# A minibinder against ribonuclease Z

The target was ribonuclease Z from Gillisia.

Target sequence: MKITRKEEFIVLKDNKNNLVDFAERITENYSDYRNDNVIVDLLNYENFDIKDALLFLEISNIHRAEKKSFVIVNSNISIDVIPDELIVVPSLLEAGDIIKMEDLERELGF

Starting binder sequence: SLYIKALKLVIKKLKFIGEGLNLFNPEEYEILGRIEEKIEEGIDVEEAKELWEALFKVFEENVEEARKSQ

Here is the predicted structure of the unmutated complex.
């Protein structure tokens, strides 16, 4: 798992090409990033579908309950049945913008 | 596409904040409505990117205005 730290978030990227193991490692290492806004970069997965997205639903819900952002990046999802509580955007630029927006919302008490 | 879905999320957030802070005048609500209609009619990726940038600027301006009111 590759971790890139930015000012407003961290980017988690799989370097083993094993999505189930990647999701498990994110959960196992949660104490390392529980205070960070998180982007999960899955642009390397061309066949990303709802079954794959659901691997991240529980950890996303846990992290969002801690008042932090959790955003998935993938441009190839073919099914529009992603649960509303899971945020998927097509690029790192949009993920960063969503995080800025959510941080500002939290600052204002929303 | 996911880009259109992301734009709809941003518009939803703008409406929620604008209503909660009472920052939108009737003209601004009309503009958001026109943008939603354009998205439903269909937009290409370049149009979607331009709308994203514009909507994000409006969001930042509304937050700045809210800070001045506190």
């Amino acid at each position: 798992m590759k971790i890139t730290r930015k000012e407003e978030f961290i980017v988690l990227k799989d370097n083993k090409n094993n999505l189930v193991d990647f999701a498990e490692r994110i959960t196992e290492n949660y104490s390392d990033y529980r205070n960070d806004n998180v982007i999960v970069d899955l642009l390397n997965y061309e066949n990303f579908d709802i079954k794959d997205a659901l691997l991240f639903l529980e950890i996303s819900n846990i992290h969002r309950a801690e008042k932090k952002s959790f955003v998935i990046v993938n441009s190839n999802i073919s099914i529009d049945v992603i649960p509303d509580e899971l945020i998927v955007v097509p690029s790192l630029l949009e993920a960063g913008d969503i995080i800025k927006m959510e941080d500002l919302e939290r600052e204002l008490g929303f | 596409s996911l880009y259109i879905k992301a734009l709809k999320l941003v518009i939803k957030k703008l409406k929620f904040i604008g209503e909660g802070l009472n920052l939108f005048n009737p003209e601004e609500y009309e503009i958001l409505g026109r943008i939603e209609e354009k998205i439903e009619e269909g937009i290409d990726v370049e149009e979607a990117k331009e709308l994203w940038e514009a909507l994000f600027k409006v969001f930042e301006e509304n937050v700045e205005e809210a800070r001045k009111s506190q």

All structures and changes in binding described here were computed predictions, and none was confirmed by measurement.

## The two ends of the binder's first helix

Were the binder to take on Y3K and V63F together, the predicted result would be a loss of binding. Tyr3, in helix 1 of the binder, had rested against the target's Pro90 and Glu94, with a hydrogen bond to the latter, while Val63, in helix 3, had touched target Leu104. The mutant could not be placed reliably on the target, so its contacts were unknown, and the starting sequence remained the working design.

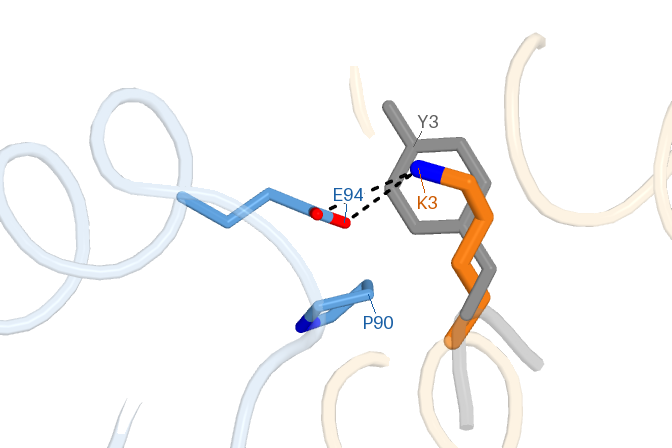
Y3K is shown near target Pro90 and Glu94, with the old side chain gray, the new one orange and target residues blue. Here and below, any dashes link polar atoms that lie close in one sampled model; a bond that most other predictions lack is treated as absent in the text.

Versus the working design, Y3K alone was predicted to bind worse and was set aside. Again no dependable bound arrangement emerged, so this replacement could do harm without V63F. Aromatic rings often sit well against proline, and a flexible, charged lysine probably made a poor substitute beside target Pro90, even with the acidic Glu94 nearby.

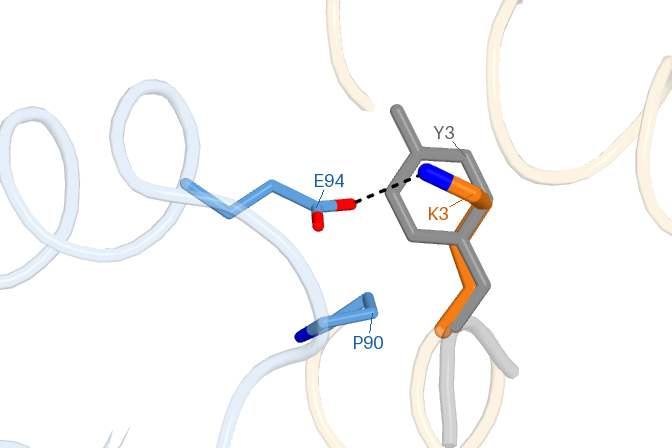
The single replacement Y3K is shown with target Pro90 and Glu94.

The computed outcome for G20R was a binder likely tighter than the working design. Gly20, at the far end of helix 1, had only grazed the target's terminal Phe110, whereas arginine lay against it. The long side chain and flat guanidinium group plausibly covered an aromatic surface that glycine could scarcely reach. G20R was carried forward.

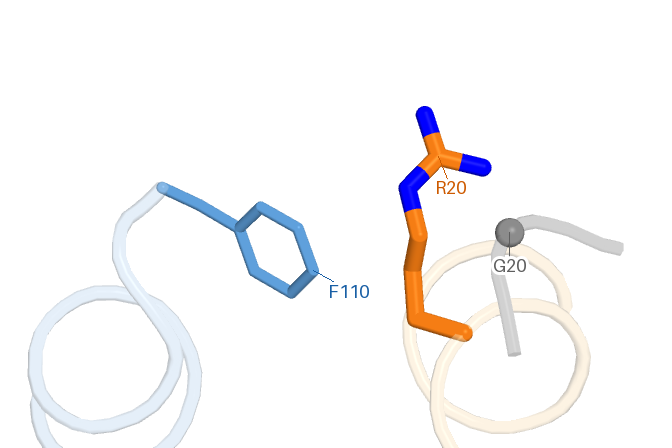
G20R is shown with target Phe110.

## The aromatic residues of helix 3

In short, V10A with F59L gave worse predicted binding. Binder position 10 still touched target Met101 as alanine, but Leu59 reached only Leu104, where Phe59 had spanned the target's Met101 and Leu104. The binder also shifted: its Leu2 and Tyr3 left target Pro90, Tyr3 moved its hydrogen bond from target Glu94 to Asp97, and Leu14 met target Phe110. Less bulk around Met101 may have let the binder slide, although neither replacement could be blamed alone. The pair was dropped.

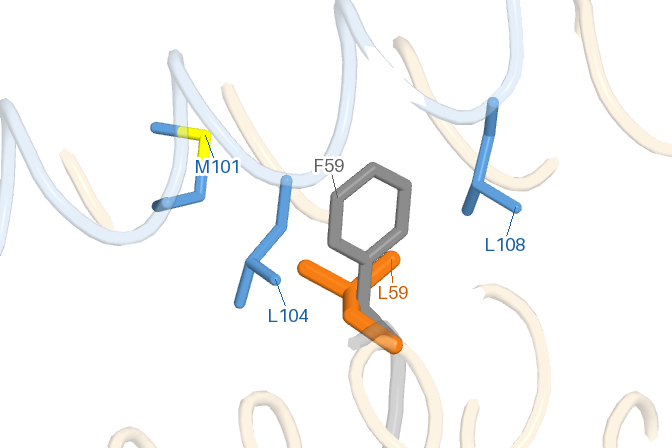
F59L is shown with target Met101, Leu104 and Leu108, the old binder laid onto the new pose.

Were the binder to adopt W52R, the expected result would be an improvement in binding. Trp52 had lain against the target's Glu94, Asp97 and Ile98 and formed a hydrogen bond to Asp97. Arginine gave up Ile98 but made salt bridges with Glu94 and Asp97, suggesting that this acidic patch suited a positive charge better than a large ring. Contacts along helix 1 also rearranged, and binder Tyr3 lost its hydrogen bond to target Glu94. W52R joined G20R in the working design.

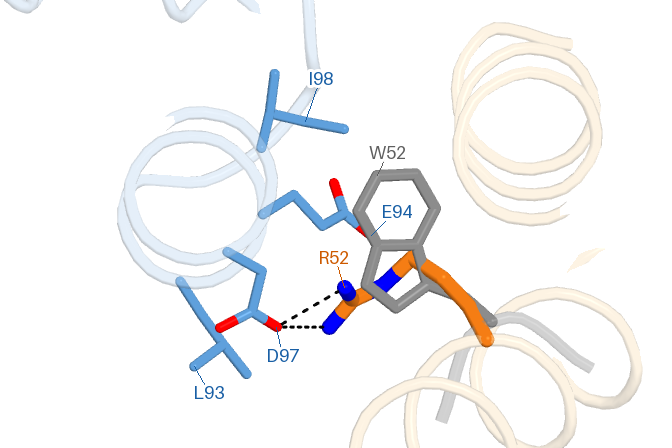
W52R is shown with target Leu93, Glu94, Asp97 and Ile98.

## The nonpolar face of helix 1 and the surfaces beyond it

Compared with the working design, the mutant bearing Y3H and L14F was predicted to bind far worse and was not kept. Histidine preserved the contact of Tyr3 with target Pro90 but lost Glu94, and Phe14 only brushed target Met101, against which leucine had fitted. A smaller ring at one site and a stiffer side chain at the other may both have fitted poorly, but their effects were not separated.

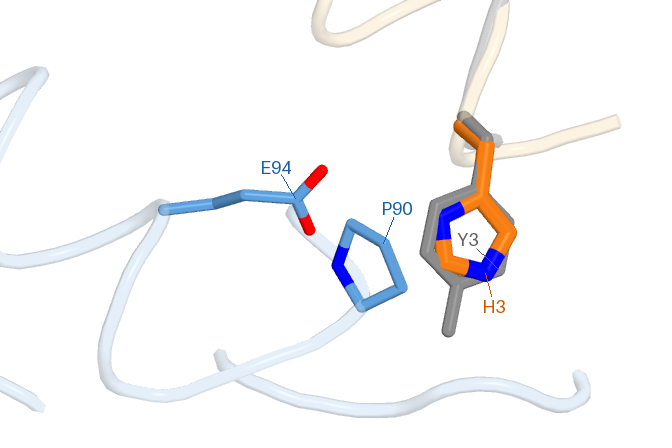
Y3H is shown with target Pro90 and Glu94.

For V10A alone, the modelled outcome was a binder likely far looser than the working design. Val10 had pressed against target Met101, which alanine hardly reached. With the neighboring binder residues unchanged, removing two methyl groups probably left the methionine poorly covered. The working design stayed as it was.

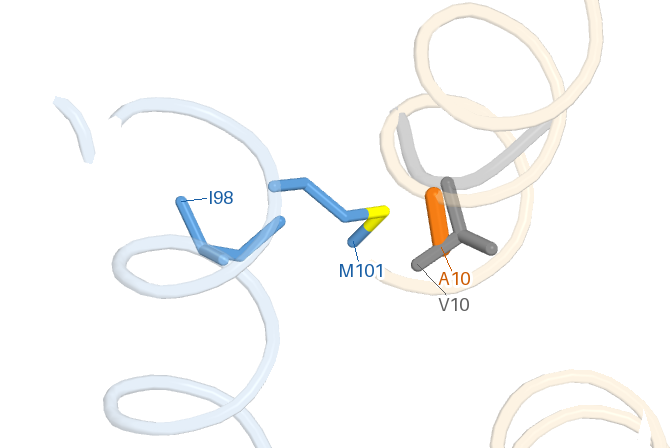
V10A is shown with target Ile98 and Met101.

The prediction for L2K with E40K was, in brief, much worse binding. Binder Leu2 had nestled among the target's Ser75, Ile79 and Pro90. Lysine added a hydrogen bond to the Ser75 backbone but lost Ile79, and farther along helix 1 packing against target Leu104 and Glu105 thinned. Position 40, in helix 2, had no lasting target contact with either side chain. A charge in the largely nonpolar site around position 2 was thus the likelier cause, though it was not isolated. Neither replacement was retained.

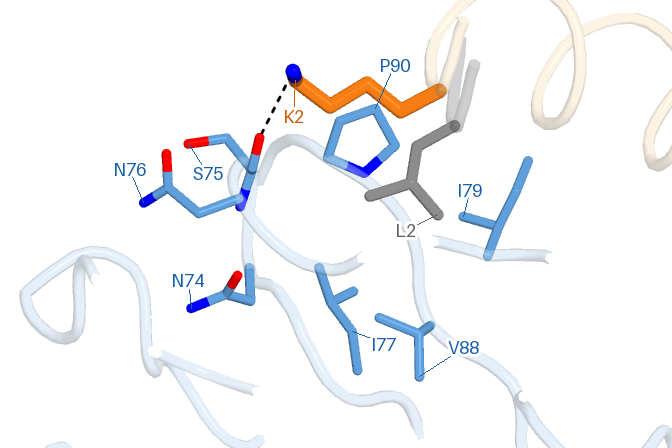
L2K is shown with target residues including Ser75, Ile77, Ile79, Val88 and Pro90.

Were L14M to be introduced by itself, the predicted result would be weaker binding. Leucine and methionine at this helix 1 position both touched target Met101, and binder Arg52 even gained a contact with target Leu93. The contacts did not explain the decline, and the working design was unchanged.

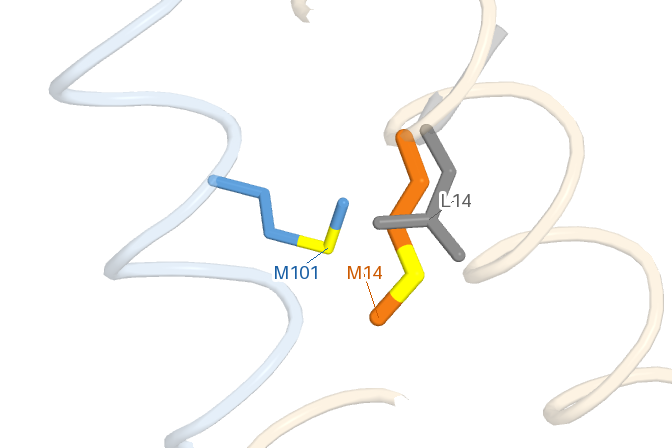
L14M is shown with target Met101.

Versus the working design, L9A was computed to bind far worse and was discarded. Leu9 had leaned on target Ile98, while alanine made no persistent contact at all. Binder Ile17 also lost target Met101, and binder Leu21 lost target Leu104, which suggested that the leucine helped to seat much of helix 1.

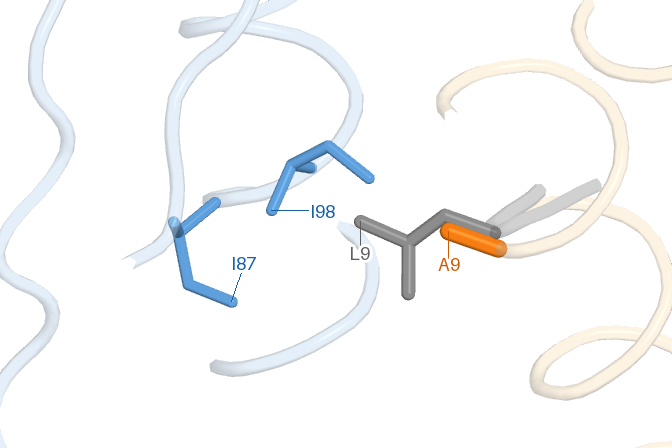
L9A is shown with target Ile87 and Ile98.

The predicted outcome for R34K was a binder roughly on par with the working design. Neither side chain at this helix 2 position engaged the target steadily, and the positive charge was conserved, so the interface presumably felt little difference. Arg34 stayed in the binder.

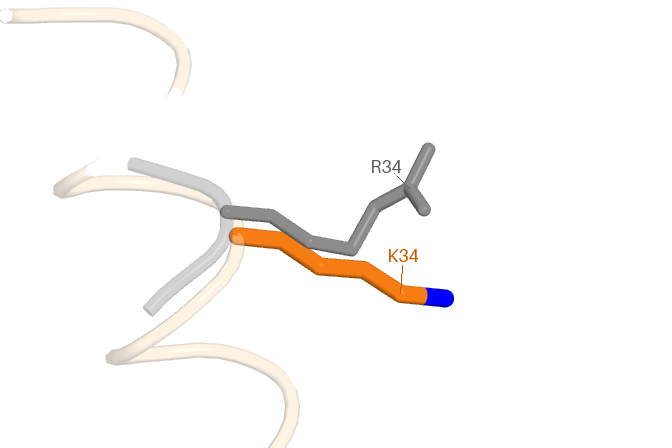
R34K is shown, with no target residue close enough to be drawn.

Put briefly, V10A with L14M gave better predicted binding. Ala10 only skimmed the target's Ile98 and Met101, where valine had sat against Met101, and Met14 maintained the contact that leucine had made with that methionine. Binder Leu21 lost its contact with target Leu104.

Each replacement alone had been unfavorable in this same working design, so the gain belonged to the combination. Positions 10 and 14 lay about one helical turn apart, and the smaller alanine may have given the flexible Met14 room to settle, although the contacts did not establish this. Both replacements were carried forward.

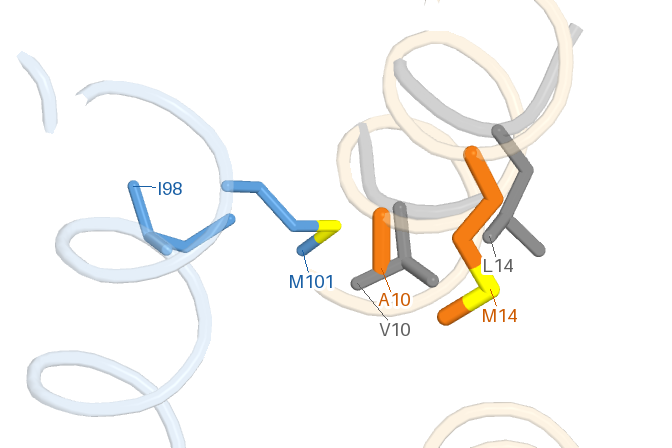
V10A and L14M are shown with target Ile98 and Met101.

Were the binder to acquire N62K, essentially no change in binding would be expected. Although it belonged to helix 3, position 62 made no sustained contact with the target as asparagine or as lysine. The added charge apparently found no partner, and it was not adopted.

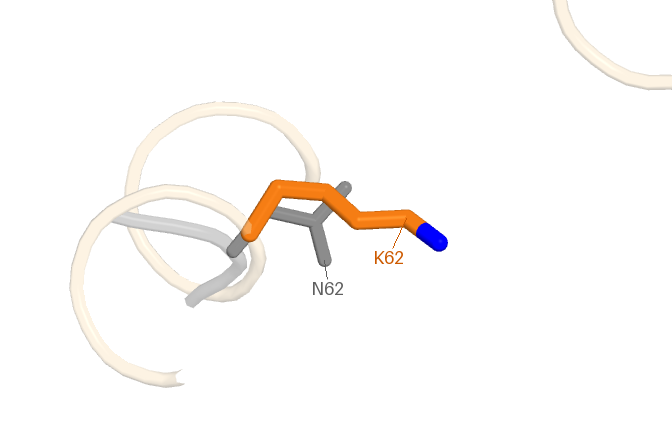
N62K is shown, with no target residue near enough to appear.

Against the working design, L9K was predicted to bind worse, and the binder kept Leu9. Lysine still touched target Ile98, as leucine had, presumably through its methylene chain. An unbranched side chain ending in a charge was probably a poorer match for that hydrophobic surface.

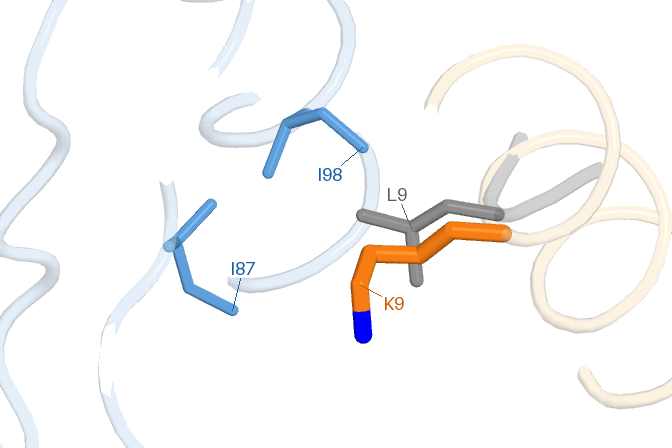
L9K is shown with target Ile87 and Ile98.

## The target surface around Asp97 and Lys100

For L9M with F56R, the computed outcome was a binder likely looser than the working design. Met9 held on to target Ile98 and also reached Ile87. In helix 3, Phe56 had covered the target's Asp97, Lys100 and Met101, but arginine touched only Asp97, and binder Glu60 came close to that like-charged aspartate. The reduced packing at position 56 seemed the likelier cause, though L9M was never examined alone. Both replacements were dropped.

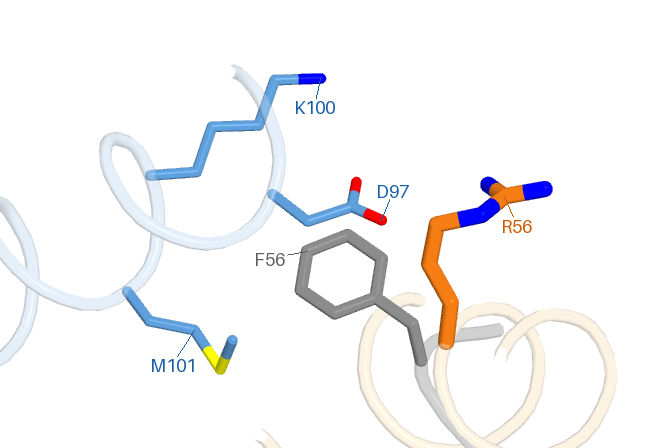
F56R is shown with target Asp97, Lys100 and Met101.

The prediction for F56K, in short, was worse binding. Lysine formed a salt bridge with target Asp97 but gave up the ring's contacts with Lys100 and Met101. Binder Glu60 meanwhile lost its own salt bridge to target Lys100 and approached Asp97. The new ion pair apparently could not repay these losses, and the mutant was set aside.

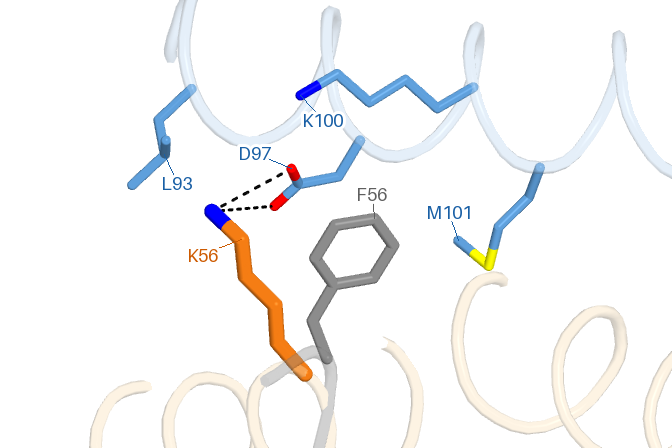
F56K is shown with target Leu93, Asp97, Lys100 and Met101.

Were the binder to take on F56E, the modelled result would be a decline in binding. Glutamate likewise lost the target's Lys100 and Met101, and it placed a negative charge beside Asp97, as did binder Glu60. Salt bridges from binder Glu60 to target Lys100 and from binder Arg67 to target Glu107 disappeared, although binder Leu2 gained target Val88. Since charges of both signs fared poorly, the broad nonpolar ring was probably what mattered, and Phe56 remained in the working design.

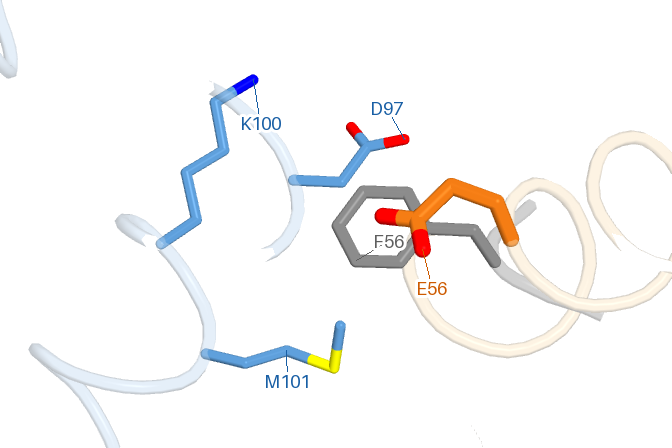
F56E is shown with target Asp97, Lys100 and Met101.

## The margins of the interface

Versus the working design, A66Y was predicted to bind better and was carried forward. Neither alanine nor tyrosine at this position, near the end of helix 3, was in steady contact with the target. The contacts therefore offered no explanation, and any effect on the binder's own structure remained conjecture.

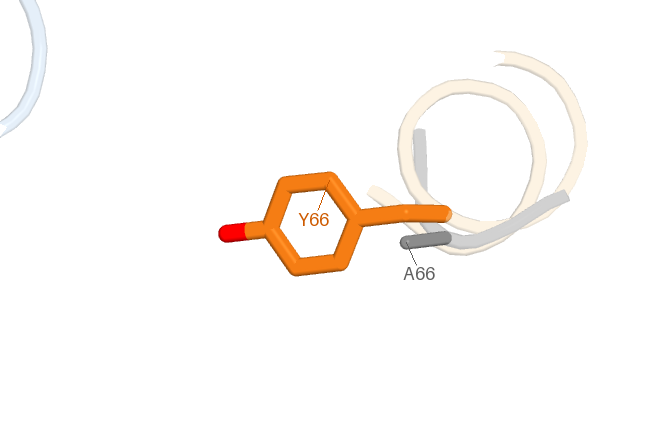
A66Y is shown, with no target residue within drawing range.

The predicted outcome for L2F was a binder likely looser than the working design. Phenylalanine kept the contacts of Leu2 with the target's Ser75, Ile77, Ile79 and Pro90 and extended to Ile82 and Val88. The wider reach did not account for the result, although a rigid ring may have crowded a site that leucine filled comfortably. The binder kept Leu2.

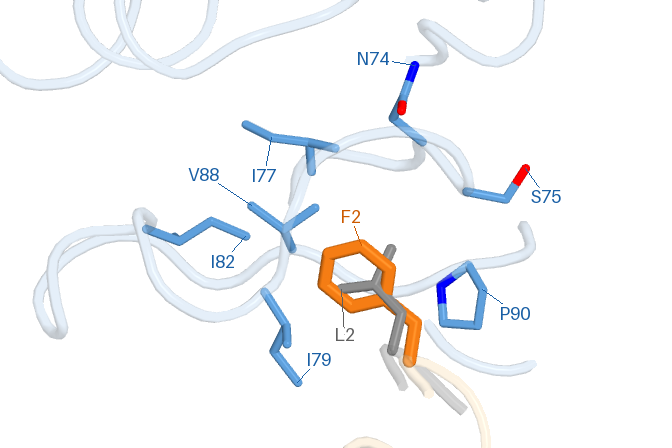
L2F is shown with target residues including Ser75, Ile77, Ile79, Ile82, Val88 and Pro90.

## The interface as a whole

The best design carried V10A, L14M, G20R, W52R and A66Y. It was predicted to bind far better than the starting binder, and its interface was modelled with confidence.

Final binder sequence: SLYIKALKLAIKKMKFIGERLNLFNPEEYEILGRIEEKIEEGIDVEEAKELREALFKVFEENVEEYRKSQ

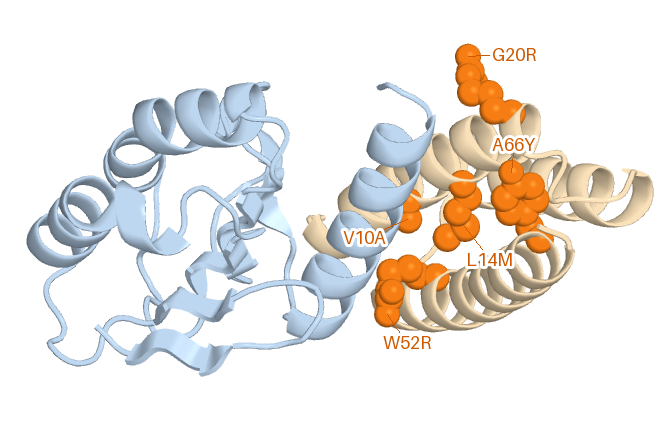
The whole final complex is shown with the target pale blue, the binder pale orange and the side chains that differ from the start as orange spheres.

The predictions favored a binder that laid helices 1 and 3 over the target's hydrophobic strip of Ile98, Met101, Leu104 and Leu108. Leucine was preferred at binder position 9 and phenylalanine at 56, with Met14, Ile17, Leu21, Phe59 and Val63 completing the nonpolar face. Positions 10 and 14 behaved as a unit: alanine with methionine did best, valine with leucine came next, and the mixed pairs did worse. Near target Pro90 and the neighboring loop, the models favored leucine at binder position 2 and tyrosine at 3.

Charged side chains were favored along the borders of this strip. Arginine suited binder position 52, opposite target Glu94 and Asp97, and position 20, against target Leu108 and Phe110. Binder Lys13 paired with target Glu102 and Glu105, Glu60 with target Lys100, and Arg67 with target Glu107, although these binder positions were never varied. Tyrosine at 66 was preferred for reasons the contacts did not reveal.

The predictions argued against lysine at binder positions 3 and 9, and probably at 2, against either charge at 56, and against shrinking Leu9 to alanine or enlarging Leu2 to phenylalanine. Overall, they favored a closely fitted nonpolar center with complementary charges at its rim.